# Editing a nanobody against a COQ10 START domain protein

The target is a coenzyme Q-binding protein COQ10 START domain-containing protein from Pseudomonadota.

Target sequence: MDKEIKFSKVLNVSQKKAFEVVSNFEKYKEFIPGCKNSSLIERKHSVEVGCLEFNILGKEYYIESKNILSEDSIEINQIKGPFENFKGTWMVKKENDDSCKIDFHASFRLPFLLNALTPQPLIDKFSNVVIDSFIKRVI

Starting nanobody: QVQLQESGGGLVQAGGSLRLSCAVSGITYIIDMFYWYRQAPGKQRELVAIIAEDGITYYADSAKGRFTISRDNTKNTVYLQMDNLKPEDTAVYYCNAVYLFDEYWGQGTQVTVSS

The predicted pose of the binder on its target:
């Protein structure tokens, strides 16, 4: 059973500022709860390869992702990690000069043991904490 | 400041029962997941049972049918009822409590099952 995260919110900050925060994954270890390390492996034009180390539900995970960036979007694809079929997308659209709409969507399957024990409401609880950390960093 | 206090271990004859408890103090929230692990001498630590906040459980094969995990959310306490104990259940049993991205471990309690 795949788990899903969907988030949409209008923020009273510029699109540029919000996009700089969500796209700068090297800084995630500074503000994202559970993130022990965040590093860039390679950056070439609009493509970044990076790694993250997380503690989630008592287990440590190492994740490598290939991120494809545009001016208002980030496509996140797992290269190496615990999920079988992770897909993630940030969209940060300008509303006016001082506001933007942030959308995040992800779908994934947890490792077998955790997937059965982690219902969607718990996923939502985790994602709300992480998303709140992004919002606090932006504003 | 968060502390886990395990209790209920000891020496018991084969076929007997023990009830382990693990109480979490120093927090104001309800623990998301409680885990019981055990580690026998010379063996790797192994999972015994899991209980989520909503009461959904998982048991390792070695525990199914004999052990029962339960929790009291008003006390932030998890229990492991162990019935029909066997000498191979002898181990140090560890409580692991997880809230979101934070995890806490107890010191372990010795369970010894004599034949």
């Amino acid at each position: 059973m795949d788990k899903e995260i969907k988030f949409s919110k209008v923020l009273n900050v510029s699109q540029k500022k919000a996009f700089e925060v969500v796209s700068n994954f090297e800084k995630y270890k500074e503000f994202i709860p559970g993130c022990k390390n965040s590093s860039l492996i390679e950056r070439k034009h609009s493509v970044e390869v990076g790694c993250l180390e997380f503690n989630i539900l008592g287990k440590e995970y190492y994740i490598e992702s290939k991120n494809i960036l545009s001016e208002d979007s980030i496509e996140i694809n797992q290269i190496k990690g615990p999920f079988e079929n992770f897909k993630g997308t940030w969209m940060v659209k300008k509303e006016n000069d001082d506001s933007c709409k942030i959308d995040f969507h992800a779908s994934f399957r947890l490792p077998f043991l955790l997937n059965a024990l982690t219902p969607q409401p718990l996923i939502d609880k985790f994602s709300n904490v992480v998303i709140d950390s992004f919002i606090k960093r932006v504003i | 400041q968060v502390q886990l206090q395990e209790s209920g271990g000891g020496l018991v004859q084969a076929g007997g029962s023990l009830r382990l408890s693990c109480a979490v103090s120093g927090i104001t929230y309800i623990i998301d997941m409680f885990y019981w692990y055990r580690q026998a001498p010379g063996k790797q630590r192994e999972l015994v049972a899991i209980i989520a906040e909503d009461g959904i459980t998982y048991y390792a094969d070695s525990a199914k049918g004999r052990f029962t995990i339960s929790r009291d959310n008003t006390k932030n306490t998890v229990y492991l009822q162990m019935d029909n104990l066997k000498p191979e259940d002898t181990a140090v049993y560890y409580c692991n409590a997880v809230y979101l991205f934070d995890e806490y471990w107890g010191q372990g309690t010795q369970v010894t099952v004599s034949s």

The target's site combines mostly hydrophobic helical residues (L113, A116, L117, L122, K125, F126, V129, V130), the strand-and-loop stretch N55 to K59, and loop residues P33 and G34. Numbering is sequential along each chain. Structures and binding changes alike are computed, not measured in the lab. Each mutant is made from the template, the best design so far.

## 1. D32E and L100M

Is the D32E/L100M mutant predicted to bind more tightly than the starting template? No, less tightly. In the template, CDR1's D32 forms a salt bridge with target K125, while CDR3's L100 rests against target K125 and F126. The mutant cannot be placed reliably, so contacts do not explain the loss.

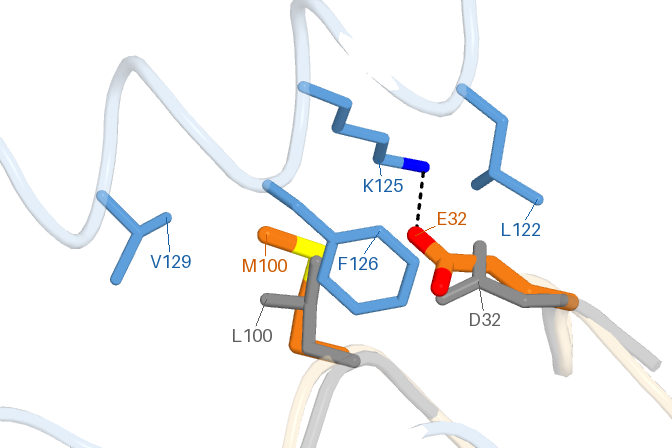
D32E and L100M near target L122, K125 and F126, with old side chains gray, new ones orange and target residues blue. The close-ups each come from a single predicted structure, whose polar contacts are dashed; the text counts only contacts that most of the models share.

## 2. D32E and V98A

What consequence do D32E and V98A have for binding? Predicted binding becomes stronger. The longer E32 keeps the salt bridge and also reaches target L57, which CDR3's smaller A98 still touches. Binder Y35 gains contact with target K59. Alanine may leave target L57 more room. This mutant becomes the template.

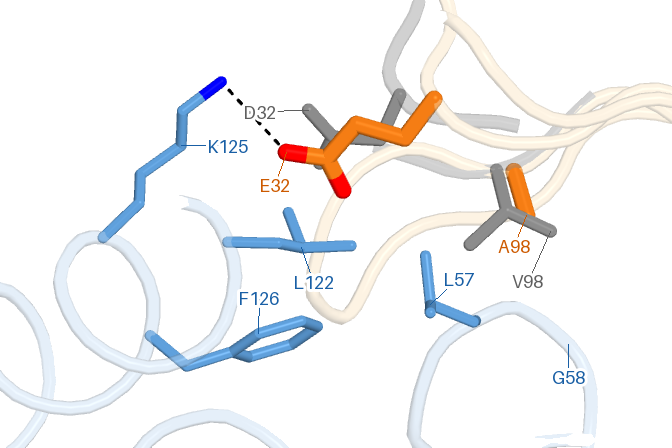
D32E and V98A near target L57, L122 and K125.

## 3. A52R and L100G

Is binding better after A52R and L100G? No, it is predicted to be far worse. CDR2's A52 only grazes target L117, whereas L100 adds a backbone hydrogen bond with target L57 to its helix contacts. No dependable pose emerges. Glycine may loosen the loop, or arginine may suit the hydrophobic surface poorly.

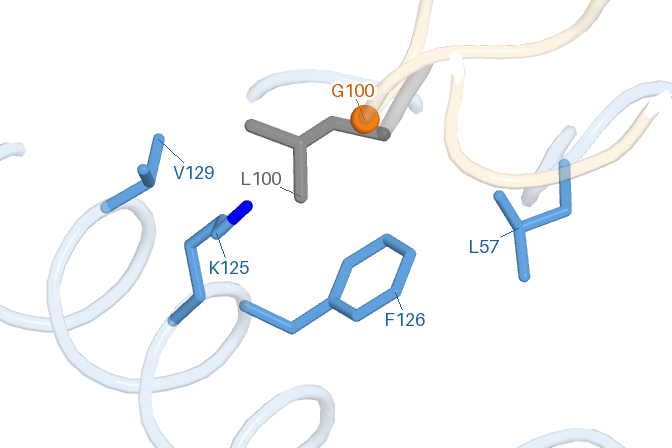
L100G overlaid on the template's pose, near target L57, K125 and F126.

## 4. E32D and Y58F

Does the E32D/Y58F mutant bind more tightly than the template? No, about as tightly, by prediction. D32 keeps the bridge to target K125, CDR2's F58 meets target L113 as tyrosine does, and binder F101 gains target V130. The hydroxyl seems dispensable, and either acid seems acceptable here. The template stays.

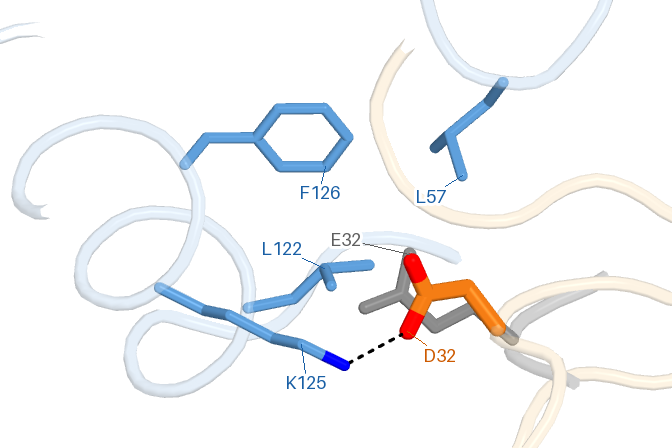
E32D near target L57, L122 and K125.

## 5. E32V and Y99F

What do E32V and Y99F do to binding? Predicted binding becomes much weaker. Binder E32 and Y99 both contact target K125 in the template. The mutant's placement is uncertain, but removing a carboxylate and a hydroxyl plausibly leaves that lysine short of polar partners.

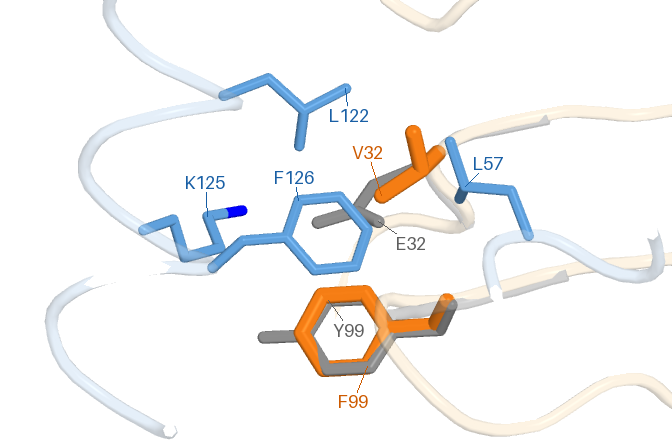
E32V and Y99F overlaid on the template's pose, near target L122 and K125.

## 6. D54F and A98V

Is binding better after D54F and A98V, or not? It is modelled as far worse. CDR2's D54 just brushes target P119, and A98 sits against target L57. With no trustworthy pose, crowding by valine and a misfit of the bulky phenylalanine both remain possible.

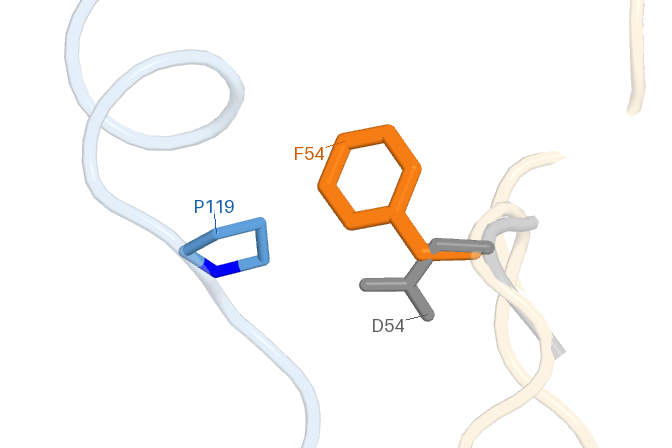
D54F overlaid on the template's pose, near target P119.

## 7. M33F and I56T

Is the M33F/I56T mutant expected to bind more tightly? No, far less tightly. CDR1's M33 lies against target L57 and L117, while binder I56 skims target A116 and L117. The mutant has no clear placement. A rigid ring may not fit where methionine does, and threonine offers less hydrophobic surface.

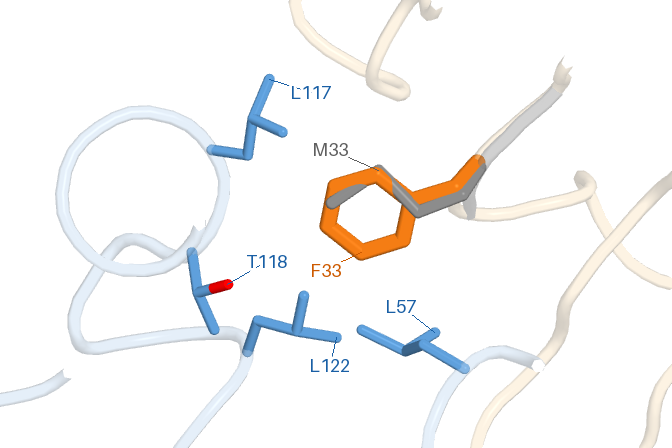
M33F overlaid on the template's pose, near target L57 and L117.

## 8. Y35Q and E103Q

How do Y35Q and E103Q affect binding? Computed binding becomes weaker. CDR1's Q35 preserves the hydrogen bond to target L57's backbone but loses tyrosine's contact with target K59. CDR3's Q103 touches target G58 as before. The missing ring is the likelier cause, although the lost charge could matter.

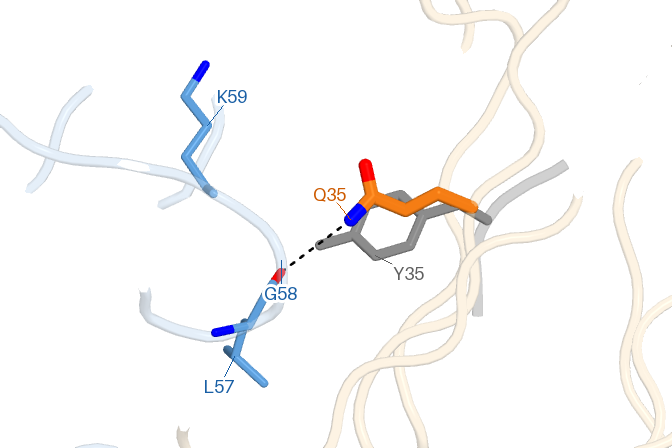
Y35Q near target L57, G58 and K59.

## 9. Y99E and F101I

Does binding improve with Y99E and F101I? No, the prediction is far worse. Y99 leans on target K125, and CDR3's F101 nestles among target P33, G34, I56, F126 and V129. The new contacts are uncertain, but isoleucine may underfill that pocket, and glutamate may replace tyrosine's broad surface poorly.

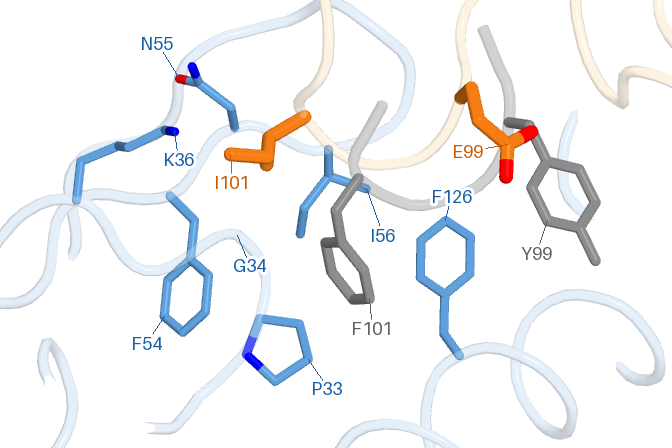
Y99E and F101I overlaid on the template's pose, near target P33, I56 and F126.

## 10. L100M and E103S

Does the L100M/E103S mutant bind more tightly than the template? Yes, it is predicted to. M100 keeps leucine's contacts and extends to target V129, while S103 largely withdraws from target G58. Methionine's reach may help, but L100M also appears in mutant 1, so any benefit seems to depend on its neighbours. Both edits carry forward.

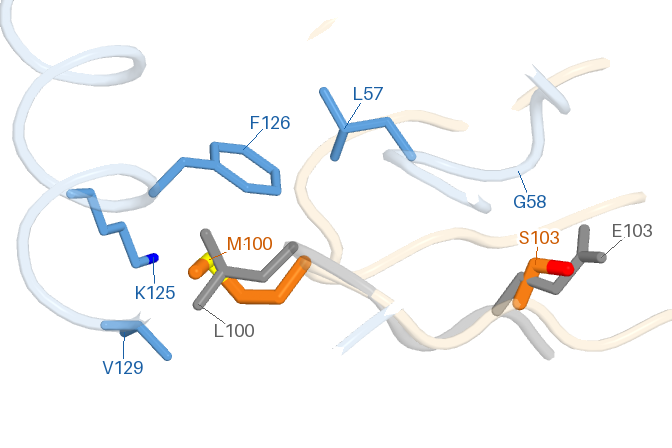
L100M and E103S near target G58, F126 and V129.

## 11. A52I and F101Y

What consequence do A52I and F101Y have? Predicted binding becomes much weaker. Isoleucine adds bulk where A52 grazes target L117, and tyrosine brings a hydroxyl to F101's largely nonpolar pocket. Either could interfere, and there is no reliable pose to distinguish them.

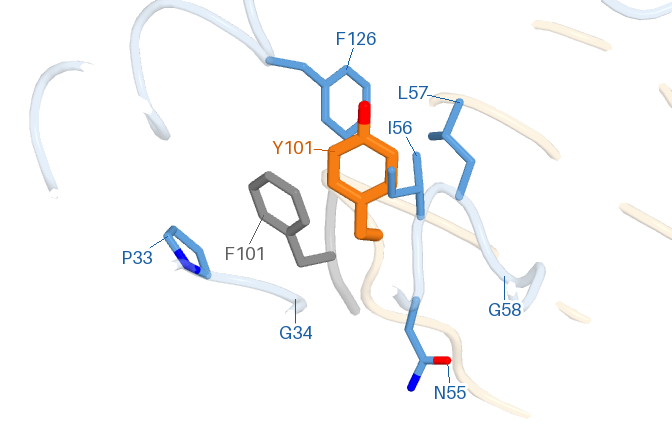
F101Y overlaid on the template's pose, near target P33, I56 and F126.

## 12. Y58T and F101Y

Is binding better after Y58T and F101Y? No, it is computed to be far worse. Threonine removes the ring that meets target L113, and the mutant's position is unresolved. F101Y's recurrence suggests that the pocket dislikes a hydroxyl, without isolating that edit.

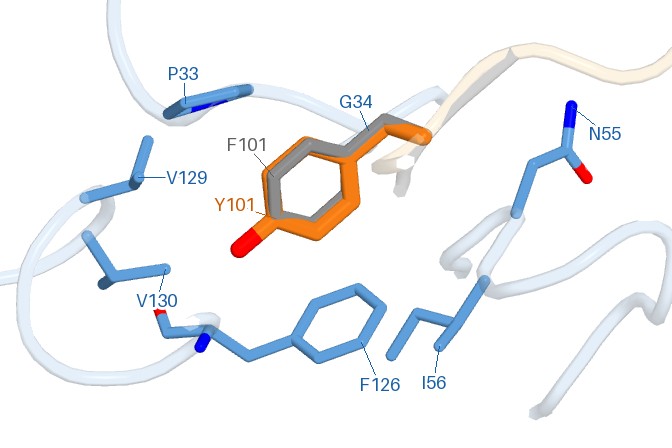
F101Y overlaid on the template's pose, near target F126, V129 and V130.

## 13. A98L and F101T

Is the A98L/F101T mutant predicted to bind more tightly? No, far less tightly. No convincing complex emerges. Leucine may crowd target L57 where A98 fits, while small, polar threonine probably cannot fill F101's pocket.

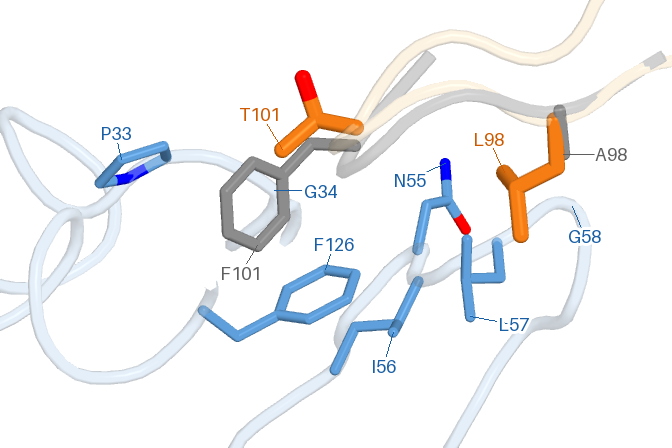
A98L and F101T overlaid on the template's pose, near target P33, L57 and F126.

## 14. E32D and M33F

What happens to binding with E32D and M33F? Modelled binding becomes much weaker. The template's E32 pairs with target K125 and M33 meets target L57 and L117, but the mutant's contacts are uncertain. Since mutant 4 tolerates E32D and mutant 7 shares M33F, suspicion falls on phenylalanine.

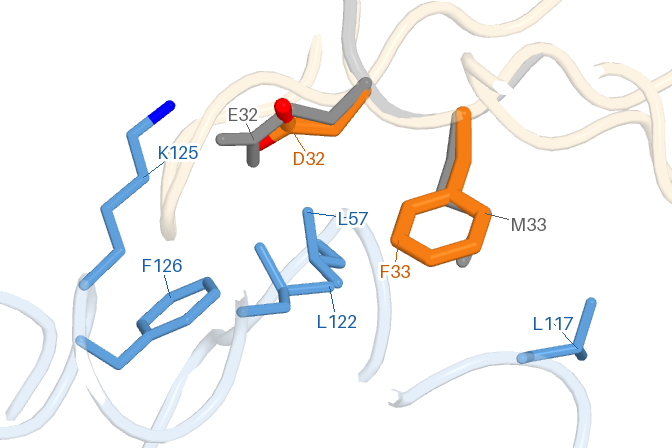
E32D and M33F overlaid on the template's pose, near target L57, L117 and K125.

## 15. T57S and Y58H

Is predicted binding better after T57S and Y58H, or not? Better, yes. Binder position 57 has no consistent target contact before or after, and H58 meets target L113 as tyrosine does, so the contacts leave the gain unexplained. This mutant becomes the template.

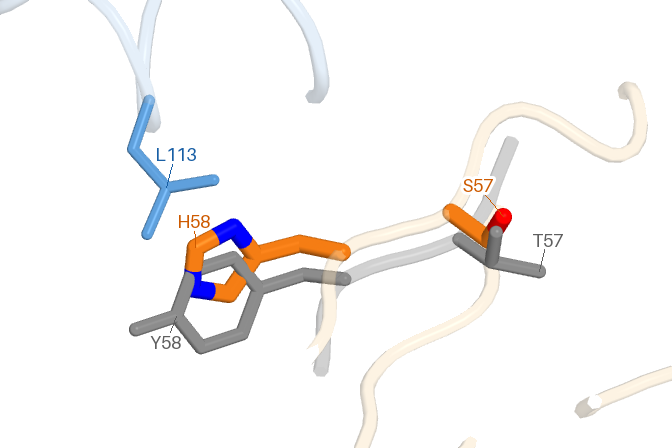
T57S and Y58H, shown with target L113.

## 16. E32D and A98V

Does the E32D/A98V mutant bind more tightly than the template? No, far less tightly, by prediction. D32 keeps its salt bridge but loses target L122. V98 touches target G58 as well as L57, and binder M33 gains target L57. However, binder I56 loses target A116, and Y99 loses a hydrogen bond to target K125. Valine's bulk may shift the binder, consistent with mutant 6.

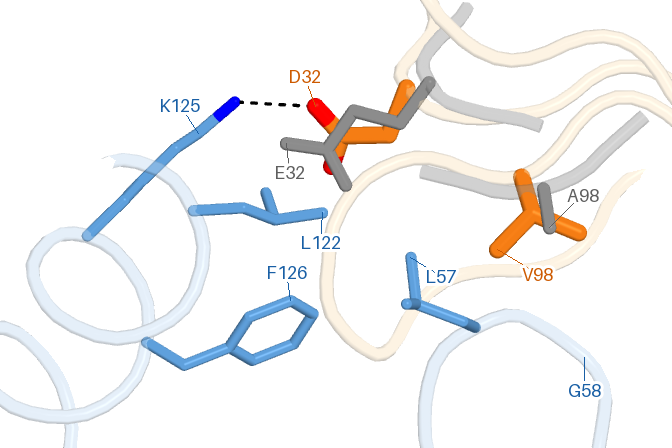
E32D and A98V near target L57, G58, L122 and K125.

## What this target wants

Mutant 15 is the best design, predicted to bind far better than the start. It carries D32E, T57S, Y58H, V98A, L100M and E103S.

Final sequence: QVQLQESGGGLVQAGGSLRLSCAVSGITYIIEMFYWYRQAPGKQRELVAIIAEDGISHYADSAKGRFTISRDNTKNTVYLQMDNLKPEDTAVYYCNAAYMFDSYWGQGTQVTVSS

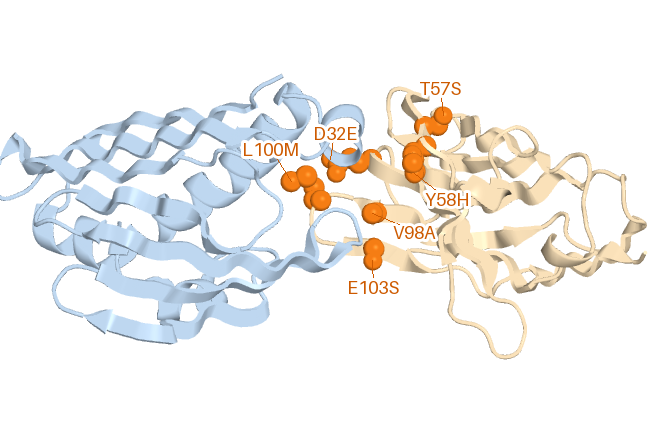
The final complex, with target pale blue, binder pale orange and changed side chains as orange spheres.

Because edits come in pairs, single-position preferences are inferences. In CDR3, the predictions favor a small A98 beside target L57, Y99 against target K125, a long hydrophobic side chain at 100 along the helix, and F101 in the pocket by target P33 and F126. In CDR1, they favor an acid at 32 for target K125, flexible M33 against target L117, and Y35 spanning target L57 and K59, with framework Y37 also hydrogen bonding to that lysine. In CDR2, I50 and I56 cover target L117 and A116, and a ring at 58 suits target L113.

The predictions argue against enlarging binder residue 98, removing the acid at 32, putting phenylalanine at 33 or glycine at 100, and replacing Y35 or F101. Added bulk at binder 52 or 54 is also suspect.